Changing a minibinder against an IrrE N-terminal-like domain

The surface covered by this binder is a patchwork of helices, strands and loops, with arginines and lysines scattered among nonpolar side chains. It belongs to the target, an IrrE N-terminal-like domain-containing protein from Alphaproteobacteria. All structures and binding effects described here are computed, and none has been measured.

Target sequence: MRETMMVAALARMPTSPRFPGETADSALEVIRRHQSAAPVDVGALARDLGINVYQDDLGRHVSGVLRRDEEIGGDSGYAIIVNSAHPPARKRFTVAHEIAHFVLHRGKAASGIEDDEFYRCLSNELEREANRYAAEILMPWPLVNRLQDDGKTELGTLSKALGVSKQALAIRLGLPYDQDWS

Starting binder sequence: MLTPKEKLEDEFNKLGFLLDQMLLNGIDKDDPEFKELDKKYEKVYEEFLKEYPNGDYPDFLEER

The predicted pose of the binder on its target:
């Protein structure tokens, strides 16, 4: 039952958009419009997708959540709540990560299903997918290449320009990501 | 050289990332290595919140 409900929610796609970003194709168009300059403005991107973004103290183990909520949601009916305690680069990645869930995995947020061991296994693969998509949002190759051409060739300066952590950028570039960068 | 804030942010980001990777690779929160790393993370989390109690606030956030 739980696995079937999760799969069914992921498979459901509207045939025509009712708001910007309602479908994956229209969401990609909105995303690309926001990727012309670094850092990518994830707040403006979320708003253009019909998502309201809030912050709250979620404790050290929760970075953020995508929630369907007609009272606080945007035009899409969805809101992102990001952990207010996190550093800026992590907040930005979290917003991009939750946008990925919005675009790819919307049914998961609509049910408000609490994690258990069964859904945790399914959630891990969806989380990996969301991380990859978030990296595509924040670090598109044309933007990364342009910044490097403009002289931002060190991990520290490039990650700062993109507004991402050194770890996120290192993964994007295929570099070791558990090293001490100084 | 990195500023004290930047060093703390780097450590926060590194520890959070490592813990996230452990979970994604199927390591349980009860695992001794996870718990050990989480103890370090808790200290950094609390120190960052103490030093920067409102965080560095991006402009994209709305009040509920």
């Amino acid at each position: 039952m739980r696995e079937t409900m999760m799969v069914a929610a992921l498979a459901r796609m509207p045939t025509s958009p009712r708001f910007p970003g309602e479908t994956a194709d229209s969401a990609l168009e909105v995303i690309r419009r926001h990727q012309s300059a670094a850092p990518v403005d994830v707040g403006a991107l979320a708003r253009d997708l019909g998502i309201n973004v809030y912050q709250d103290d979620l404790g050290r183990h929760v970075s953020g959540v995508l929630r369907r909520d007609e009272e606080i949601g945007g035009d899409s009916g969805y809101a992102i709540i990001v952990n207010s305690a996190h550093p800026p680069a992590r907040k930005r990645f979290t917003v991009a990560h939750e946008i990925a869930h919005f675009v790819l995995h919307r049914g998961k947020a609509a049910s408000g299903i609490e994690d258990d061991e069964f859904y945790r296994c399914l959630s891990n693969e969806l989380e990996r997918e969301a991380n990859r998509y978030a990296a595509e949002i924040l670090m598109p190759w044309p933007l990364v290449n342009r910044l490097q051409d403009d002289g931002k060739t060190e991990l520290g300066t490039l990650s700062k320009a993109l507004g991402v952590s050194k770890q996120a950028l290192a993964i994007r570039l295929g570099l070791p990501y558990d090293q001490d960068w100084s | 050289m990195l500023t004290p804030k930047e060093k703390l942010e780097d450590e926060f980001n590194k520890l959070g990332f490592l813990l996230d990777q452990m979970l994604l690779n199927g390591i349980d929160k009860d695992d001794p290595e996870f718990k050990e790393l989480d103890k370090k993370y808790e200290k950094v989390y609390e120190e960052f919140l103490k030093e920067y109690p409102n965080g560095d606030y991006p402009d994209f956030l709305e009040e509920r």

The 64-residue binder has two helices followed by a loop that forms its tail. Every change is made in the binder. Each mutant is built from, and compared with, the baseline, meaning the best design up to that point.

1. Problem: What happens with D20W in helix 1 and L61Y in the tail? Solution: Predicted affinity falls sharply. In the baseline, D20 forms a salt bridge with the target's R90, and L61 rests against the target's strand residues Y54 and Q55. Tryptophan cannot supply that charge pairing, but the mutant has no reliable modelled placement, and the two effects cannot be separated. The starting design remains the baseline.

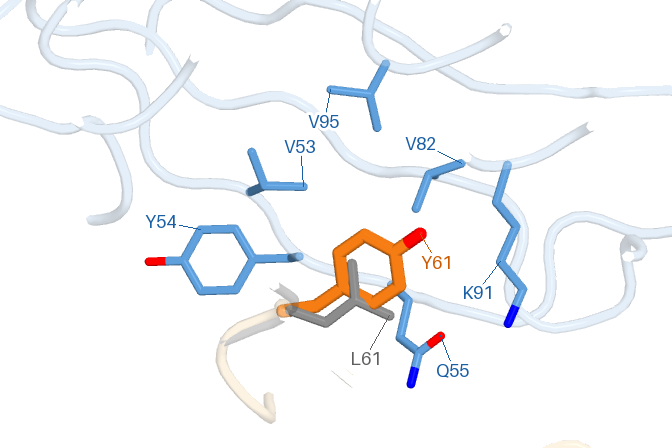
Close-up of L61Y near the target's Y54, Q55 and V95, with the old side chain gray, the new one orange and target residues blue. Only one of the repeated predictions is pictured each time, with dashes for its possible hydrogen bonds; some don't hold up in repeat predictions, and the text doesn't count them.

2. Problem: How does G16L, in helix 1, affect binding? Solution: It is predicted to improve binding. Glycine only grazes the target's R90, whereas leucine lies against both H86 and R90. The binder's F12 and Y41 lose their contacts with R90, yet the trade is favorable. Leucine probably fills space that glycine leaves empty, and it also suits a helix better. G16L enters the baseline.

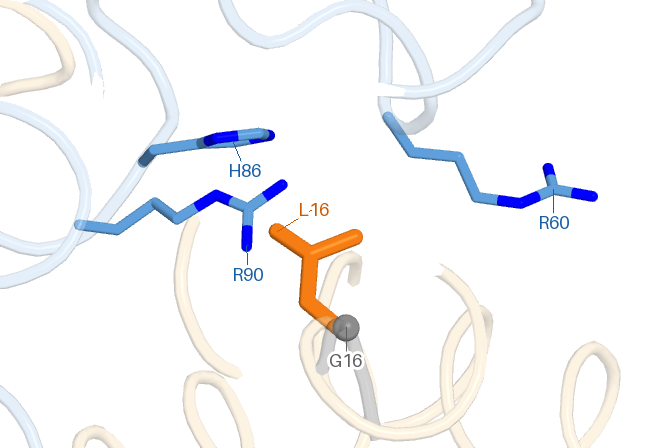
G16L with the target's R60, H86 and R90.

3. Problem: What follows from Q21W in helix 1 together with Y45V in helix 2? Solution: The pair is predicted to be strongly deleterious. Q21 scarcely reaches the target's Y177, while Y45 spreads across the target's G59, R60 and A85. Valine is probably too short to cover that surface, although the added tryptophan could also be responsible. The mutant's position on the target is uncertain, and neither change is kept.

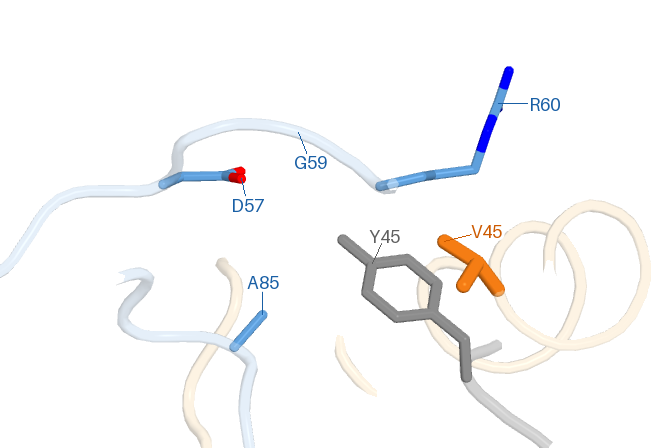
Y45V beside the target's D57, G59, R60 and A85.

4. Problem: Does the binder tolerate K14H in helix 1 with G55S in the tail? Solution: The result is a large predicted loss. K14 leans on the target's Q167, and G55 lightly brushes the target's Q55, S84, A85 and K91. Histidine has less reach than lysine, and serine may restrict a bend that glycine allows. With no dependable model of the complex, both explanations are conjecture. The baseline stands.

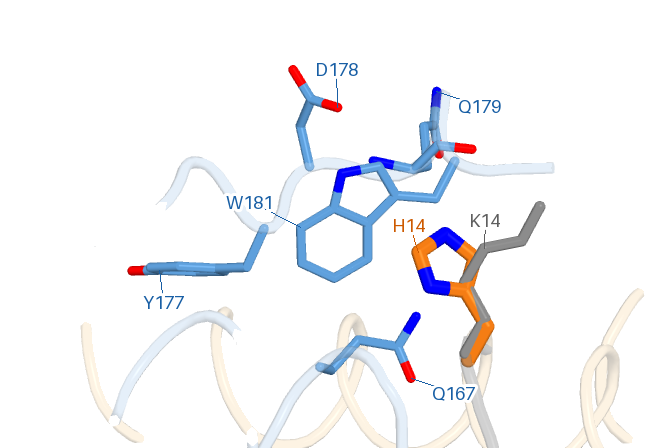
K14H laid onto the baseline's pose, near the target's Q167, Y177 and W181.

5. Problem: What is the effect of N25D, in helix 1? Solution: It is predicted to be neutral. Asparagine makes a hydrogen bond to the target's R128, while aspartate keeps only a glancing contact. A negative charge near an arginine does not guarantee a salt bridge, and the original hydrogen bond seems to contribute little. The baseline keeps N25.

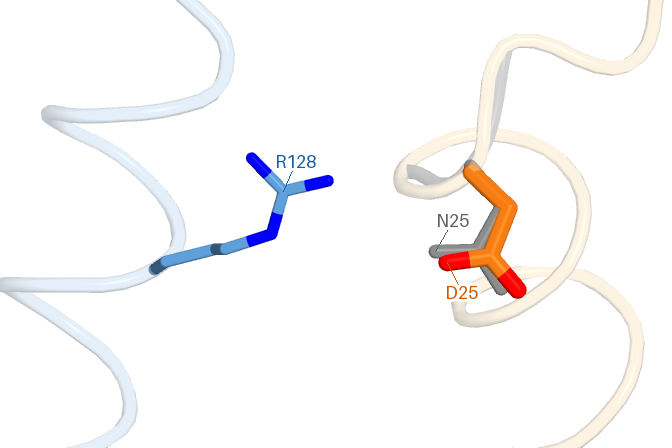
N25D and the target's R128.

6. Problem: How do the neighboring helix 1 changes L16K and F17L fare? Solution: They are predicted to weaken binding greatly. L16 sits against the target's H86 and R90, and F17 against its Q167, I171 and Y177. Lysine would bring a positive charge close to R90, while leucine would offer less surface than the phenylalanine ring. Either could matter, and no trustworthy binding arrangement emerges. Both are discarded.

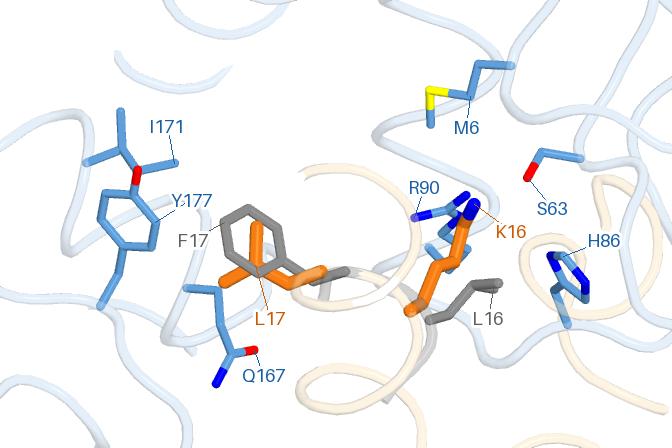
L16K and F17L laid onto the baseline's pose, with the target's H86, R90, Q167, I171 and Y177.

7. Problem: What comes of combining E9K and L23F in helix 1? Solution: Predicted affinity falls steeply. E9 contacts the target's P87, and L23 only skims its N124. The mutant cannot be placed with confidence, and these modest contacts do not explain the size of the loss. Reversing a charge near a basic surface is one possible cause. The baseline is unchanged.

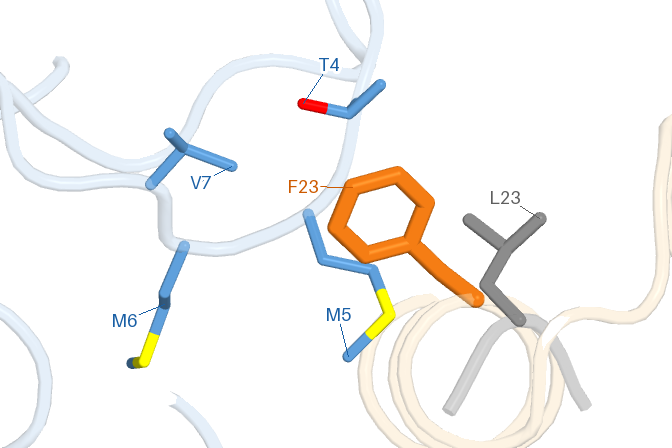
L23F laid onto the baseline's pose, near the target's T4, M5, M6 and V7.

8. Problem: How does binding respond to D20E and L24K, both in helix 1? Solution: They are predicted to impair binding severely. E20 keeps the salt bridge to the target's R90 and adds hydrogen bonds to S63. K24 pairs with the target's E127, but gives up leucine's packing and backbone hydrogen bonds with N124 and R128. The whole binder shifts: its E6 switches from the target's K160 to K166, its D10 loses K166, and its F12 leaves P87. The new polar contacts apparently do not repay this disruption, and the mutant is dropped.

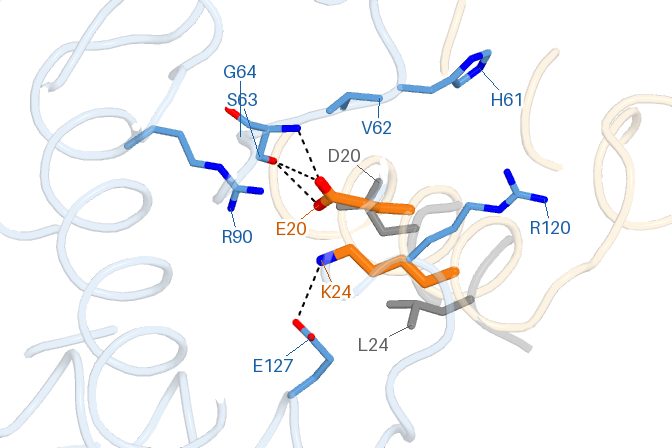
D20E and L24K near the target's S63, R90 and E127, with the old binder laid onto the new pose.

9. Problem: What do G55W and R64Y do in the tail? Solution: They bring a large predicted loss, with no credible bound arrangement. G55 lies just within reach of the target's Q55, S84, A85 and K91, while R64 has no consistent partner in this baseline. Both mutants that replace G55 fare poorly, which hints at a need for glycine's small size or flexibility, but each carries a second change. The baseline holds.

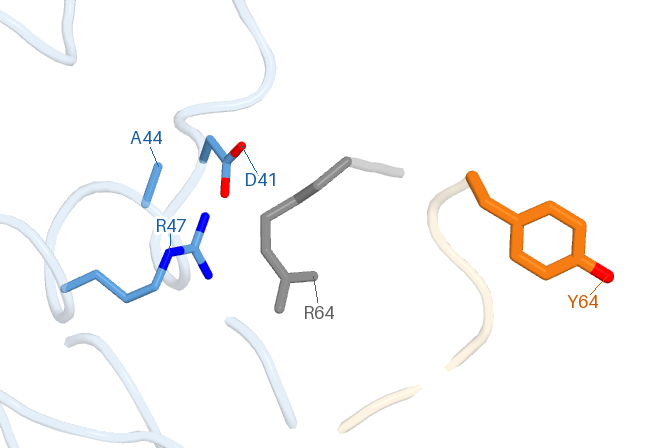
R64Y laid onto the baseline's pose, near the target's D41, A44 and R47.

10. Problem: What results from E9G and L23H in helix 1? Solution: This mutant is predicted to be strongly deleterious. Glycine retains little of E9's contact with the target's P87, and histidine, like leucine, hardly meets the target's N124. So small a difference in contacts leaves the outcome largely unexplained. Glycine may destabilize the helix, and both changes at position 9 remove a negative charge, though neither is tested alone. Nothing carries forward.

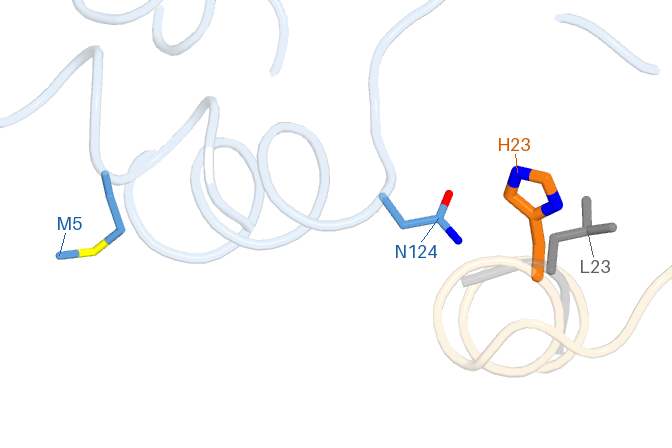
L23H with the target's M5 and N124.

11. Problem: What does D38W do in helix 2? Solution: It is predicted to weaken binding greatly. Aspartate forms a salt bridge with the target's R60 and a hydrogen bond with H61. Tryptophan touches the same residues but makes neither bond, and the binder's E42 also loses its salt bridge to R60. This target loop appears to need charge pairing more than added bulk. D38 stays.

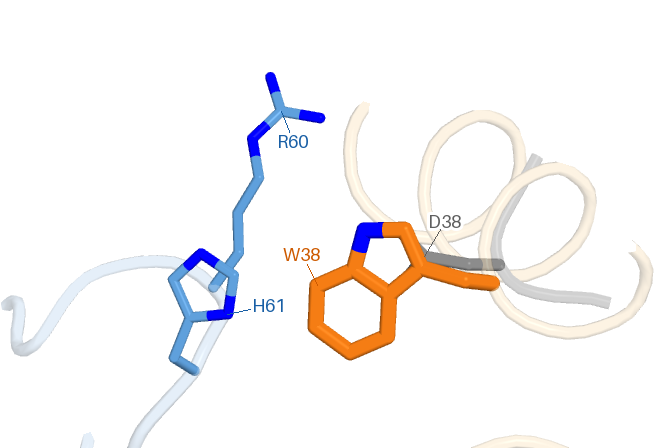
D38W beside the target's R60 and H61.

12. Problem: How does the binder fare with D20N in helix 1? Solution: Predicted affinity falls sharply, and the modelled placement becomes unreliable. In this baseline, D20 touches the target's M5 and forms a salt bridge with R90. Asparagine is nearly the same size but uncharged, so this single change suggests that the negative charge matters. Charge alone may not suffice, since mutant 8 retains it and still loses. D20 is kept.

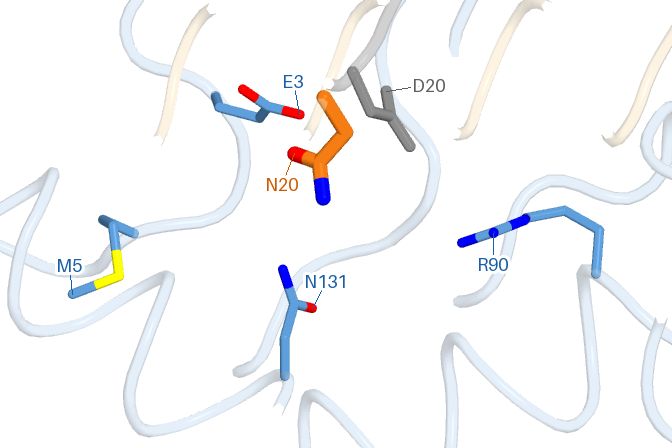
D20N with the target's E3, M5, R90 and N131.

13. Problem: What happens with L61F and R64L in the tail? Solution: Together they are predicted to strengthen binding. In this baseline L61 touches only the target's Q55, whereas F61 also reaches V53, Y54, V82 and V95. R64 has no lasting contact, but L64 settles against the target's Y54, D56, I72 and I81. The backbones of the binder's F61, E62 and L64 now form hydrogen bonds with the target's Q55, although the binder's F60 lets go of V42 and V95. Nonpolar side chains seem to anchor the tail along the target's strand, with neither change separately credited. The similar ring in L61Y appears only alongside D20W, so mutant 1 is no fair comparison. Both new changes join the baseline.

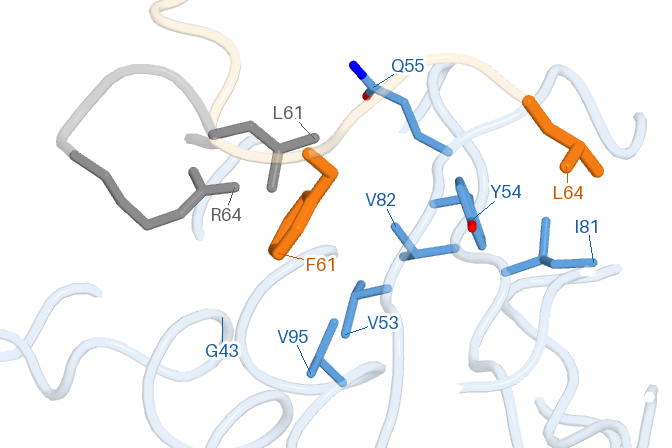
L61F and R64L among the target's V53, Y54, Q55, I81, V82 and V95.

14. Problem: How do the tail changes Y57P and F60M affect binding? Solution: The pair yields a predicted gain. Proline largely gives up tyrosine's contact with the target's P88, while M60 reaches P88 and keeps phenylalanine's contacts with K91 and R92. The binder's P58 gains a backbone hydrogen bond to the target's Q55, its F61 meets K91, and its F48 meets A85. Proline may stiffen the loop while flexible methionine adapts to the surface, but their shares are unknown. Both are carried forward.

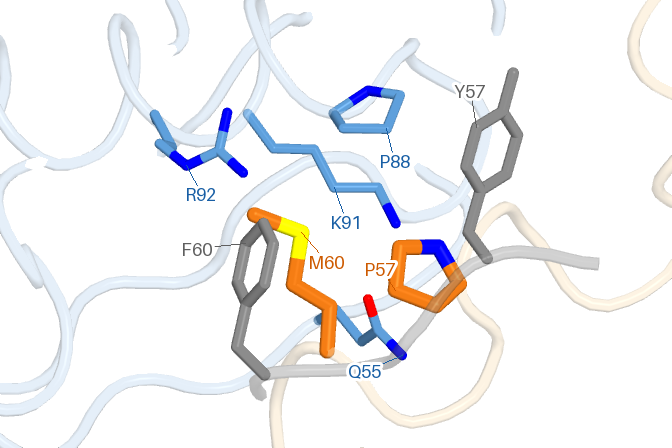
Y57P and F60M with the target's Q55, P88, K91 and R92.

15. Problem: What follows from D20E in helix 1 with M60F in the tail? Solution: The combination is predicted to impair binding severely. E20 retains the salt bridge to the target's R90 and adds a hydrogen bond to S63. F60 trades the target's P88 and K91 for V42, G43 and V95. Despite a few new contacts elsewhere, the binder's P58 and F61 lose their backbone hydrogen bonds to the target's Q55, and its F48 leaves A85. The ring may displace the tail, but D20E also occurs in the poorly faring mutant 8, so either change could be at fault. Neither is kept.

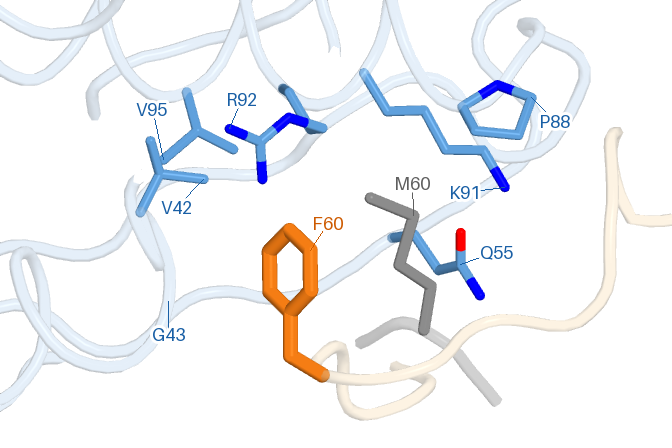
M60F near the target's V42, G43, P88, K91, R92 and V95.

The best design overall is mutant 14, carrying G16L, Y57P, F60M, L61F and R64L. Its predicted binding is far stronger than that of the starting design, and its interface is modelled with confidence.

Final binder sequence: MLTPKEKLEDEFNKLLFLLDQMLLNGIDKDDPEFKELDKKYEKVYEEFLKEYPNGDPPDMFEEL

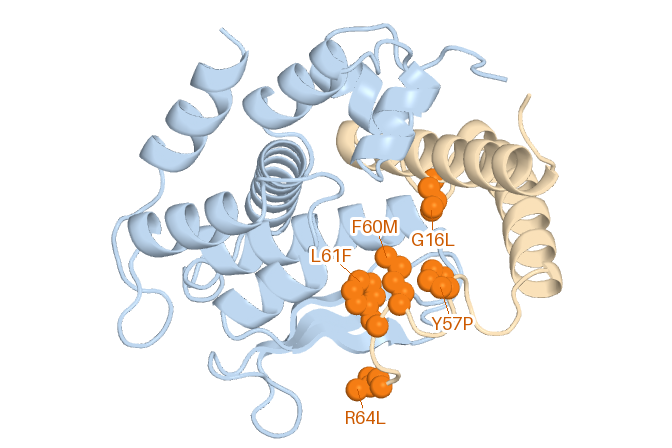
The whole final complex, with the target pale blue, the binder pale orange and side chains that differ from the start as orange spheres.

On the binder's helices, the predictions favor acidic side chains facing the target's basic ones: D20 for R90, D38 and E42 for R60, and E6 and D10 for K160 and K166. Single changes support D20 and D38 most directly. Leucine is favored at binder position 16, against the target's H86 and R90. The binder's aromatic F12, F17, Y41, Y45 and F48 supply further packing, though their individual importance is untested.

In the binder's tail, the predictions favor nonpolar F61 and L64 over the target's strands, with backbone hydrogen bonds to the target's Q55. They also favor P57 together with M60, whose side chain lies against the target's P88, K91 and R92.

The predictions argue against removing the charge at binder position 20 or replacing D38 with a bulky ring. More tentatively, because the evidence comes from paired changes, they disfavor lengthening D20, shrinking F17 or Y45, replacing E9 or G55, and putting lysine at 16 or 24. A new contact appears to be worth little if it costs the salt bridges and backbone hydrogen bonds that hold the modelled binder in place.